# Side-chain replacements in a minibinder against a DUF503 domain-containing protein

The starting design was a 66-residue minibinder that laid two helices across the β-strands of its target, a DUF503 domain-containing protein from a Phycisphaeraceae bacterium.

Target sequence: MFIGLLQFELRIRGSRSLKDKRRVIKSLKDKLHRHHMVSVAEVAAQDHQQLGVLGLAMVSSSPAHIERSLDRIVAKLRSLHDAELGEMSRRVVALDALEVSGEEWMDEALWTEDEVREAERLVDEPSRETGEAA

Starting binder sequence: SEEAAREFIDESLRALRRRVERAAREKGRDDEETIEEVMRQARRALEEAVEEQAERMGLSRRARRR

Structure prediction before any mutation:
């Protein structure tokens, strides 16, 4: 089992209040949760009206899946129109209590539809197939 | 703030626990001691990452010490 961590700065140049910043961050969290099984929260700079410092965590039996997901997330962050990606750091950490010395960790078999659906509920409503994509 | 970082860690651990329990069951190692050890490692990894990031950001802007 591996944990993926991404921490990053967002500069929200159009924000004029903490409420404006929180609205932008909430919109971002909604976007991320629609496509990724992640936990996302502001971890610092809570009193700064234009700077968001966020942490993101995800878990997988496949470190390759984590790396691909983080790459997609970073690309999404770089494409934002209402915020600009600043400094970031990412890492993947093995949780060795369940580490497999015989490579029993297969990429896909650890996730049931129930777990995927529940994680989507905790984050956001499923919206990939919702009628209006725009 | 430390409260926001703690919330992030707690939220992440809650999501992680279900996946850990599933993986442990599939390996036939779903005993409480094993699950608690994995959760302890995950908490440590999250805490270290948050602390390292705060330190790194302090170095990039200004030293941040309490």
């Amino acid at each position: 089992m591996f944990i993926g961590l991404l921490q990053f700065e967002l500069r929200i140049r159009g924000s004029r209040s903490l409420k404006d910043k929180r609205r932008v961050i909430k919109s971002l969290k909604d976007k991320l949760h629609r496509h990724h099984m992640v936990s996302v929260a502001e971890v610092a700079a809570q009193d700064h009206q234009q700077l968001g410092v966020l942490g993101l965590a995800m878990v997988s039996s496949s470190p390759a899946h984590i790396e691909r997901s983080l790459d997609r997330i970073v690309a999404k962050l770089r494409s934002l129109h209402d915020a600009e990606l600043g400094e970031m750091s990412r890492r993947v950490v093995a949780l060795d209590a369940l580490e497999v010395s015989g490579e029993e960790w297969m990429d896909e078999a650890l996730w049931t539809e129930d777990e995927v659906r529940e994680a989507e509920r905790l984050v956001d409503e499923p919206s990939r197939e919702t009628g209006e994509a725009a | 703030s430390e409260e926001a970082a703690r919330e992030f860690i707690d939220e992440s651990l809650r999501a992680l626990r279900r996946r850990v329990e599933r993986a442990a069951r599939e390996k036939g190692r779903d005993d409480e001691e094993t699950i608690e050890e994995v959760m302890r490692q995950a908490r440590r990894a999250l805490e270290e990452a948050v602390e390292e990031q705060a330190e790194r950001m302090g170095l990039s802007r200004r030293a941040r010490r309490r």

Every structure and binding outcome described here was computed rather than measured.

On the binder's first helix, F8 rested on target A41, V43 and G55 to A57, while L16 and R19 met target V59. On the second, V38, A42, A45, L46 and A49 covered a hydrophobic surface that included target I3, L5, V93 and L95, and E52 formed a salt bridge with target R91. Each variant was made from, and compared with, the best design so far, called the working design. Residues belong to the binder unless assigned to the target.

## 1. Q41R

Against the target, Q41R made for an essentially unchanged binder in the prediction. Glutamine had hydrogen-bonded to the backbone of target D96 and A97, whereas arginine only grazed that loop. Those bonds appeared dispensable, and the starting design was retained.

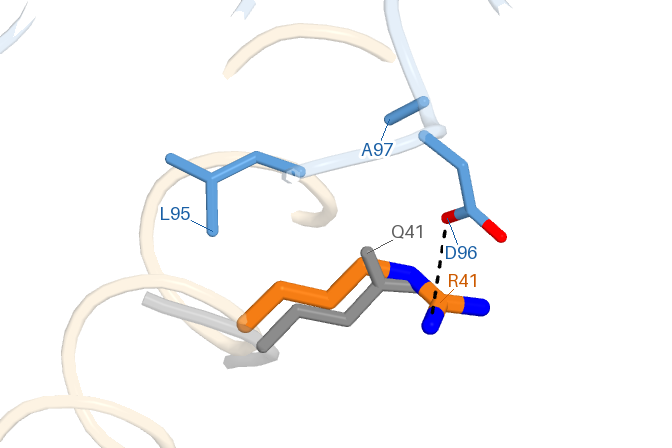
Q41R beside target L95, D96 and A97, with the old side chain in gray, the new one in orange and target residues in blue. Dashes in these pictures mark polar contacts in a single prediction; a bond that most other predictions lack is treated as absent in the text.

## 2. A49H

Predicted binding after A49H improved greatly. Alanine had touched only target L5; histidine also reached target L6 and Q7 and hydrogen-bonded to target S89. Its polar ring probably filled space that alanine left empty while satisfying a nearby hydroxyl. This variant became the working design.

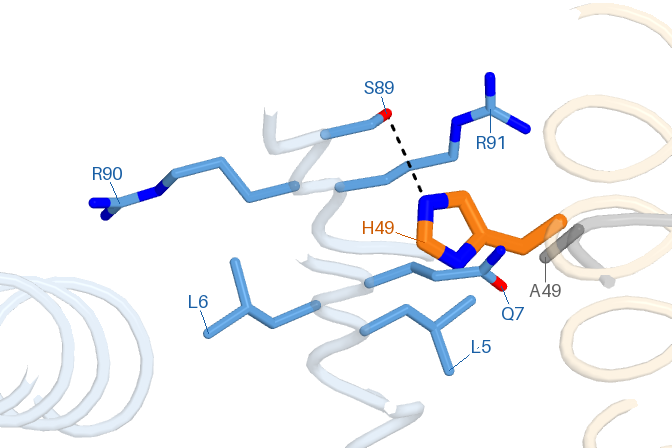
A49H among target L5, L6, Q7 and S89 to R91.

## 3. F8S+A24E+R29K

After F8S+A24E+R29K, the binder showed a large loss in predicted affinity, and no reliable pose emerged. F8 had covered target V40, A41, V43, G55 and L56, while A24 and R29 had touched target L98. Removing the aromatic ring was a plausible cause, although it was not tested alone.

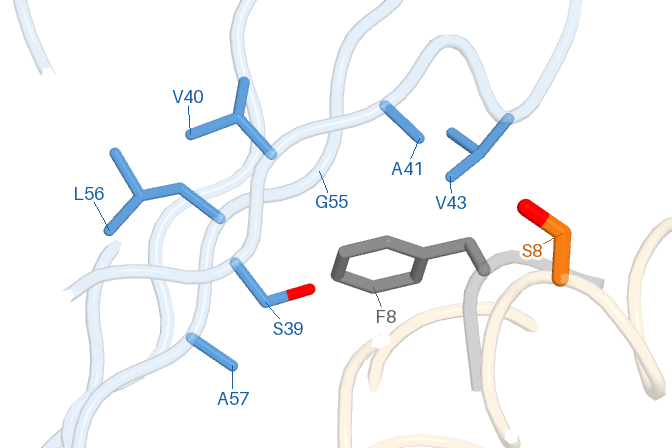
F8S laid onto the earlier pose, near target A41, V43 and G55 to A57.

## 4. A42E

A42E made for a much worse predicted binder, which could not be placed with confidence. Alanine had sat against target L95. A larger, charged side chain probably could not be accommodated on that hydrophobic surface.

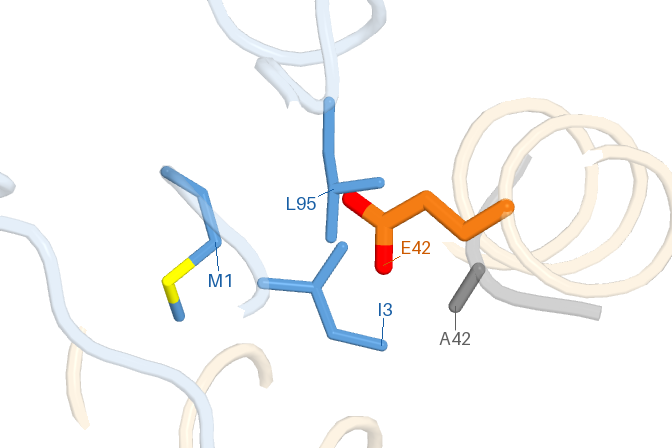
A42E laid onto the earlier pose, beside target M1, I3 and L95.

## 5. K27G+E52R+M57Y

Computed binding after K27G+E52R+M57Y fell sharply. Glycine gave up the salt bridge from K27 to target E99, and R52 put a positive charge beside target R91, its former partner. Tyrosine extended the packing at position 57 from target V53 to target E9 and A44, but the pose shifted. The lost charge pairs may have outweighed this added packing.

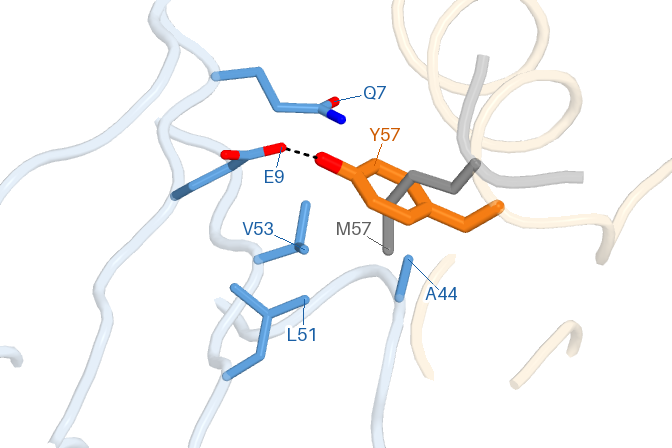
M57Y near target E9, A44 and V53, with the old binder laid onto the new pose.

## 6. A4G+L16F+V20N

With A4G+L16F+V20N, predicted affinity dropped far below that of the working design, and the pose became uncertain. A4 had touched target V43 and Q46, L16 target A57 to V59, and V20 target M1. Helix weakening by glycine, crowding by phenylalanine or the polarity of asparagine could each have contributed.

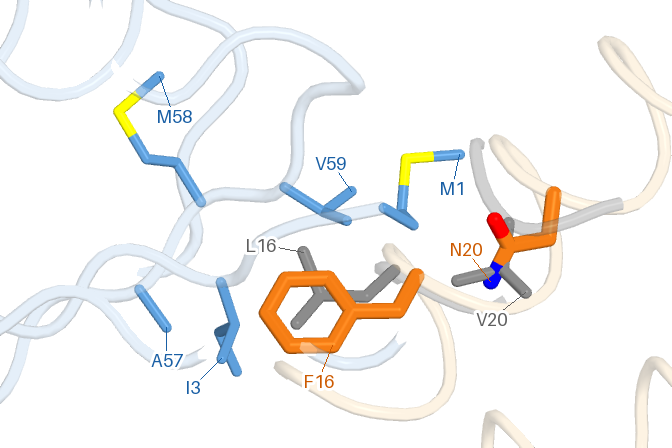
L16F and V20N near target M1, I3 and A57 to V59.

## 7. E52F

Against the target, E52F gave a worse predicted binder. Phenylalanine only brushed target R91, with which glutamate had formed a salt bridge. An aromatic ring can stack against arginine, but here it apparently offered no substitute for the charge pair.

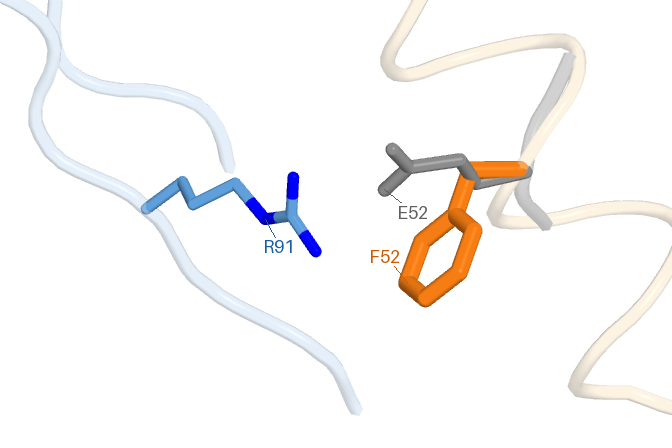
E52F beside target R91, with the old binder laid onto the new pose.

## 8. E52K

Modelled binding after E52K was reduced. Lysine exchanged the salt bridge for a like charge near target R91, although H49 gained packing against that arginine. Since uncharged phenylalanine had also fared worse, losing the attraction was probably enough to do harm, even without repulsion.

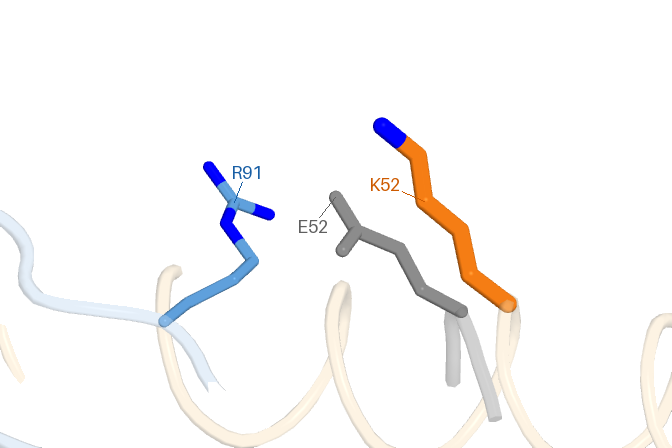
E52K beside target R91.

## 9. V38K

After V38K, the binder suffered a large loss in computed affinity. Valine had packed against target L95, A97 and L98; lysine instead formed a salt bridge with target D96, and A24, E37 and Q41 also lost packing on that loop. An exposed charge pair seemed a poor exchange for hydrophobic contact.

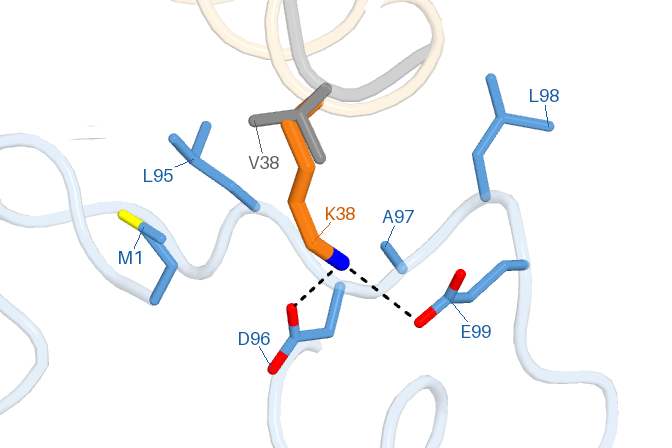
V38K near target M1 and L95 to E99.

## 10. Q53Y

Q53Y made for a better predicted binder. Glutamine had touched target Q7 and hydrogen-bonded to target S89. Tyrosine spread across target Q7, F8, V53 and E87 to S89, and hydrogen-bonded to the backbone of target E9 and E87. A broad ring tipped with a hydroxyl probably suited this site between strands, and the replacement was carried forward.

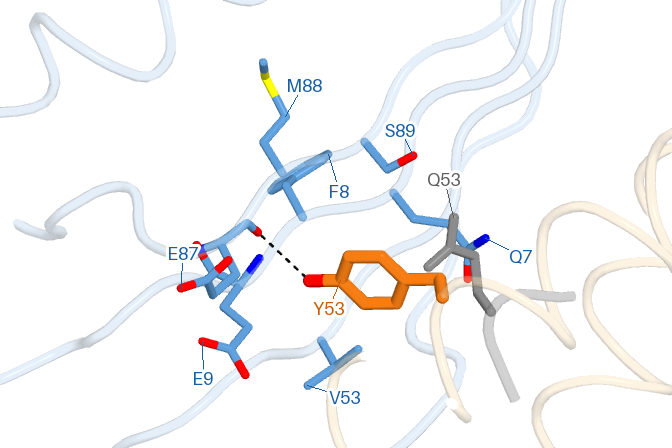
Q53Y among target Q7 to E9, V53 and E87 to S89.

## 11. D30K+H49S+Y53R

Predicted binding after D30K+H49S+Y53R was much weaker. Position 30 had no stable contact before or after. Serine kept hydrogen bonds to target Q7 but lost the histidine's packing, while arginine traded much of the tyrosine's reach for a salt bridge with target E9. The pose shifted, plausibly because both rings had gone.

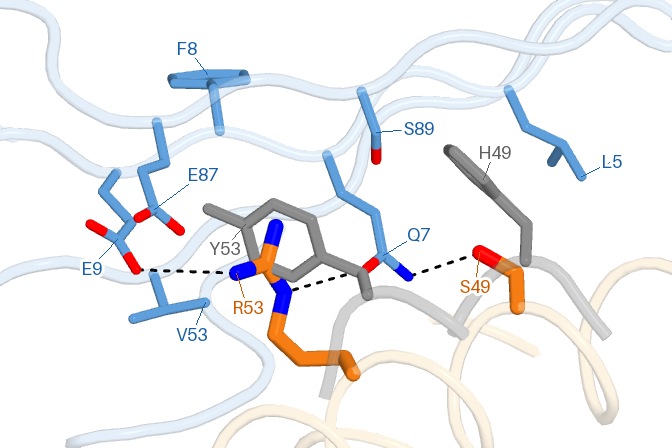
H49S and Y53R near target L5, Q7, E9, E87 and S89.

## 12. Q41K+V50M+E52S

After Q41K+V50M+E52S, the binder lost predicted affinity. Lysine replaced the glutamine's backbone hydrogen bonds with a salt bridge to target D96, and methionine reached target V43 as well as target Q7. Serine lost hold of target R91, which could explain the decline given the single replacements at position 52.

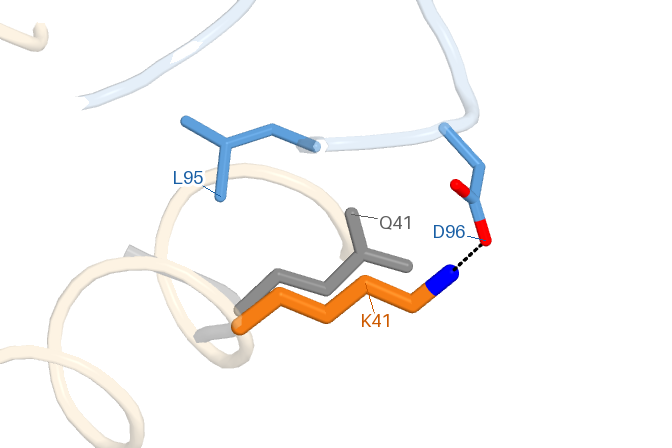
Q41K beside target L95 and D96, with the old binder laid onto the new pose.

## 13. E11Q+E37R+V38Y

Against the target, E11Q+E37R+V38Y produced a better predicted binder. E11 had scarcely met target S39, whereas glutamine hydrogen-bonded to it and to the backbone of target V40. R37 largely withdrew from target A97. Y38 kept the valine's contact with target L95 and reached target M1 in place of target A97 and L98. The pose shifted, and no single replacement could be credited; all three entered the working design.

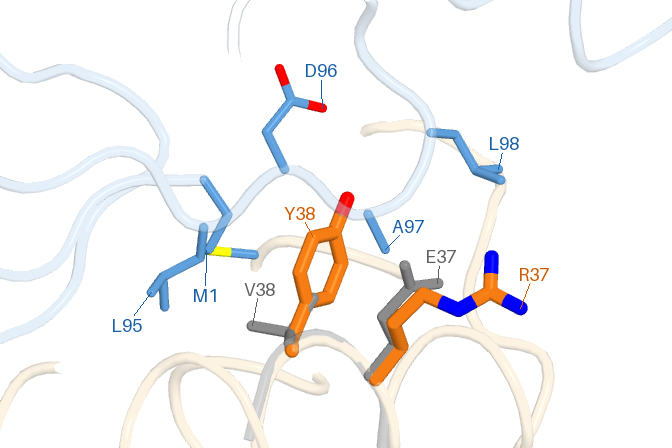
V38Y and E37R near target M1 and L95 to L98, with the old binder laid onto the new pose.

## 14. R29P+Q41W+Y53L

Computed binding after R29P+Q41W+Y53L was greatly reduced. Position 29 remained without a steady partner, and tryptophan still packed on target L95 and D96 but lost the backbone hydrogen bond. Leucine lay against target Q7, V43 and V53, abandoning the tyrosine's contacts with target E87 to S89. The pose moved and H49 lost its bond to target S89, suggesting a weakened hold on that strand.

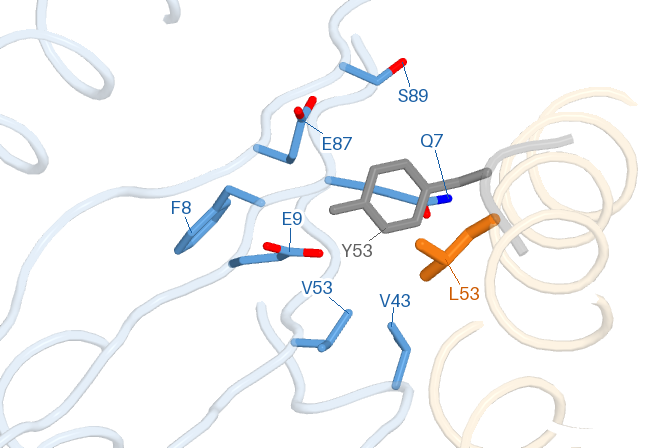
Y53L near target Q7, V43, V53, E87 and S89.

## 15. L16I

After L16I, the binder showed a loss in predicted affinity. Leucine had lain along target A57, M58 and V59; isoleucine kept only the last and touched target I3. Y38 also lost target M1, and L46 lost target I3. Because the two side chains are isomers, shape probably mattered more than hydrophobicity.

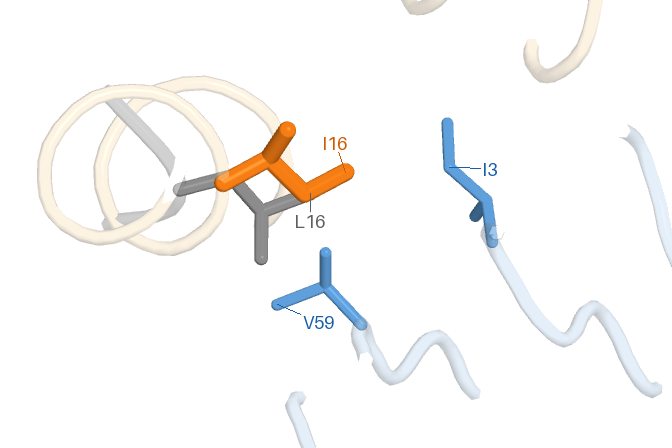
L16I beside target I3 and V59, with the old binder laid onto the new pose.

## 16. A23L+K27E+L46I

A23L+K27E+L46I made for a better binder in the prediction. Leucine extended position 23 from target M1 to target V59 and S60, and V20 gained contact with target M1. Position 27 stayed peripheral, while I46 kept target I3 but lost target L5. Fuller packing around target M1 and V59 was a plausible, though unisolated, explanation. All three replacements were carried forward.

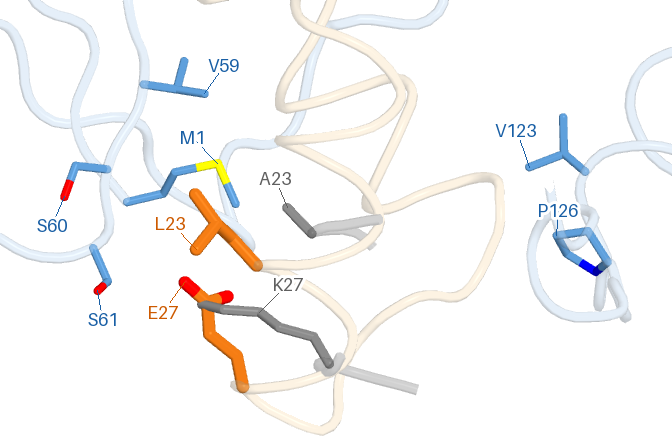
A23L and K27E near target M1 and V59 to S61.

## 17. L16V+D30E+H49R

Modelled binding after L16V+D30E+H49R fell steeply. Valine retained only target V59, and position 30 again made no lasting contact. Arginine kept the hydrogen bond to target S89, but lost target L6 and Q7 and brought a like charge near target R91. Either the shorter side chain at 16 or the change at 49 could have been responsible.

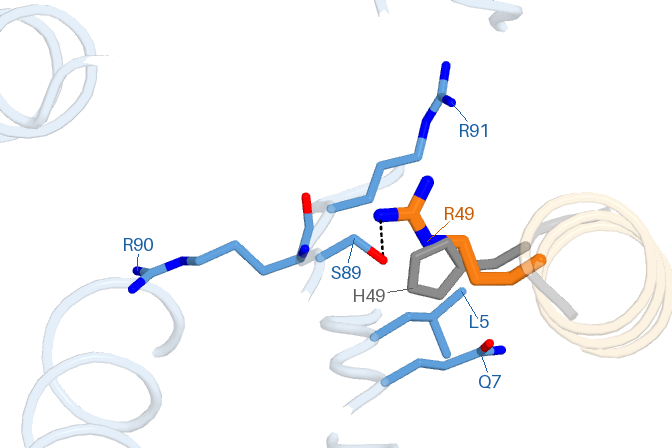
H49R near target L5, Q7 and S89 to R91, with the old binder laid onto the new pose.

## 18. A5I+Q11W+L23Q

With A5I+Q11W+L23Q, the binder showed a large loss in predicted affinity. Position 5 still only grazed target V43. Tryptophan packed on target S39 to A41 without the glutamine's hydrogen bonds, while Q23 left target V59 and S60 and bonded to target S61. The variant thus lost polar contacts at one site and hydrophobic packing at another, and their costs could not be separated.

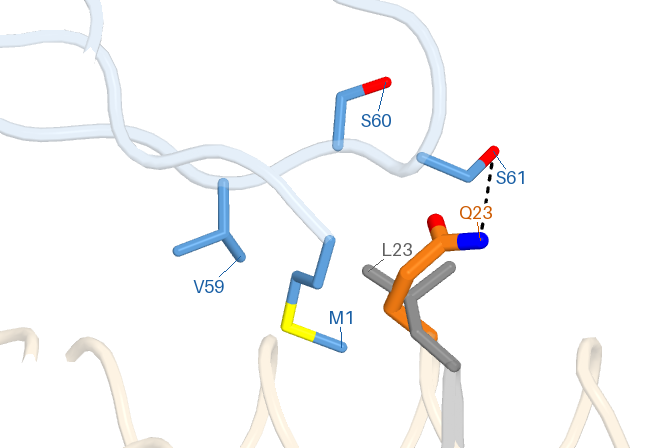
L23Q near target M1 and V59 to S61.

## The final design and the target's preferences

The best design was variant 16, which carried E11Q+A23L+K27E+E37R+V38Y+L46I+A49H+Q53Y. It had a confidently modelled interface and was predicted to bind far better than the starting design.

Final binder sequence: SEEAAREFIDQSLRALRRRVERLAREEGRDDEETIERYMRQARRAIEEHVEEYAERMGLSRRARRR

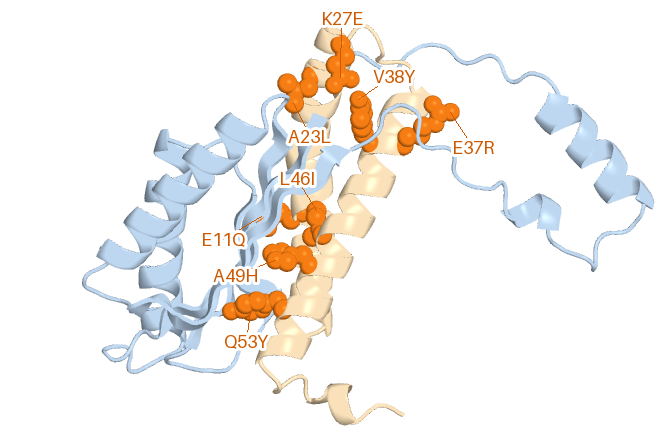
The final complex, with the target in pale blue, the binder in pale orange and side chains that differ from the start as orange spheres.

The predictions most clearly favored rings capable of hydrogen bonding on the second helix: histidine at 49 and tyrosine at 53, both spanning target Q7 and S89. Beside them, they favored glutamate at 52 to pair with target R91. The hydrophobic surface suited leucine at 16 against target A57 to V59, a small nonpolar residue at 42 and valine or tyrosine at 38 against target L95. Phenylalanine at 8, glutamine at 11 and leucine at 23 also appeared useful, though only on the evidence of combined replacements. Position 41 tolerated arginine.

The predictions argued against lysine at 38, glutamate at 42, β-branched residues at 16 and removal of the negative charge at 52. They also disfavored variants that gave up established packing or backbone hydrogen bonds for a new salt bridge to target D96 or E9.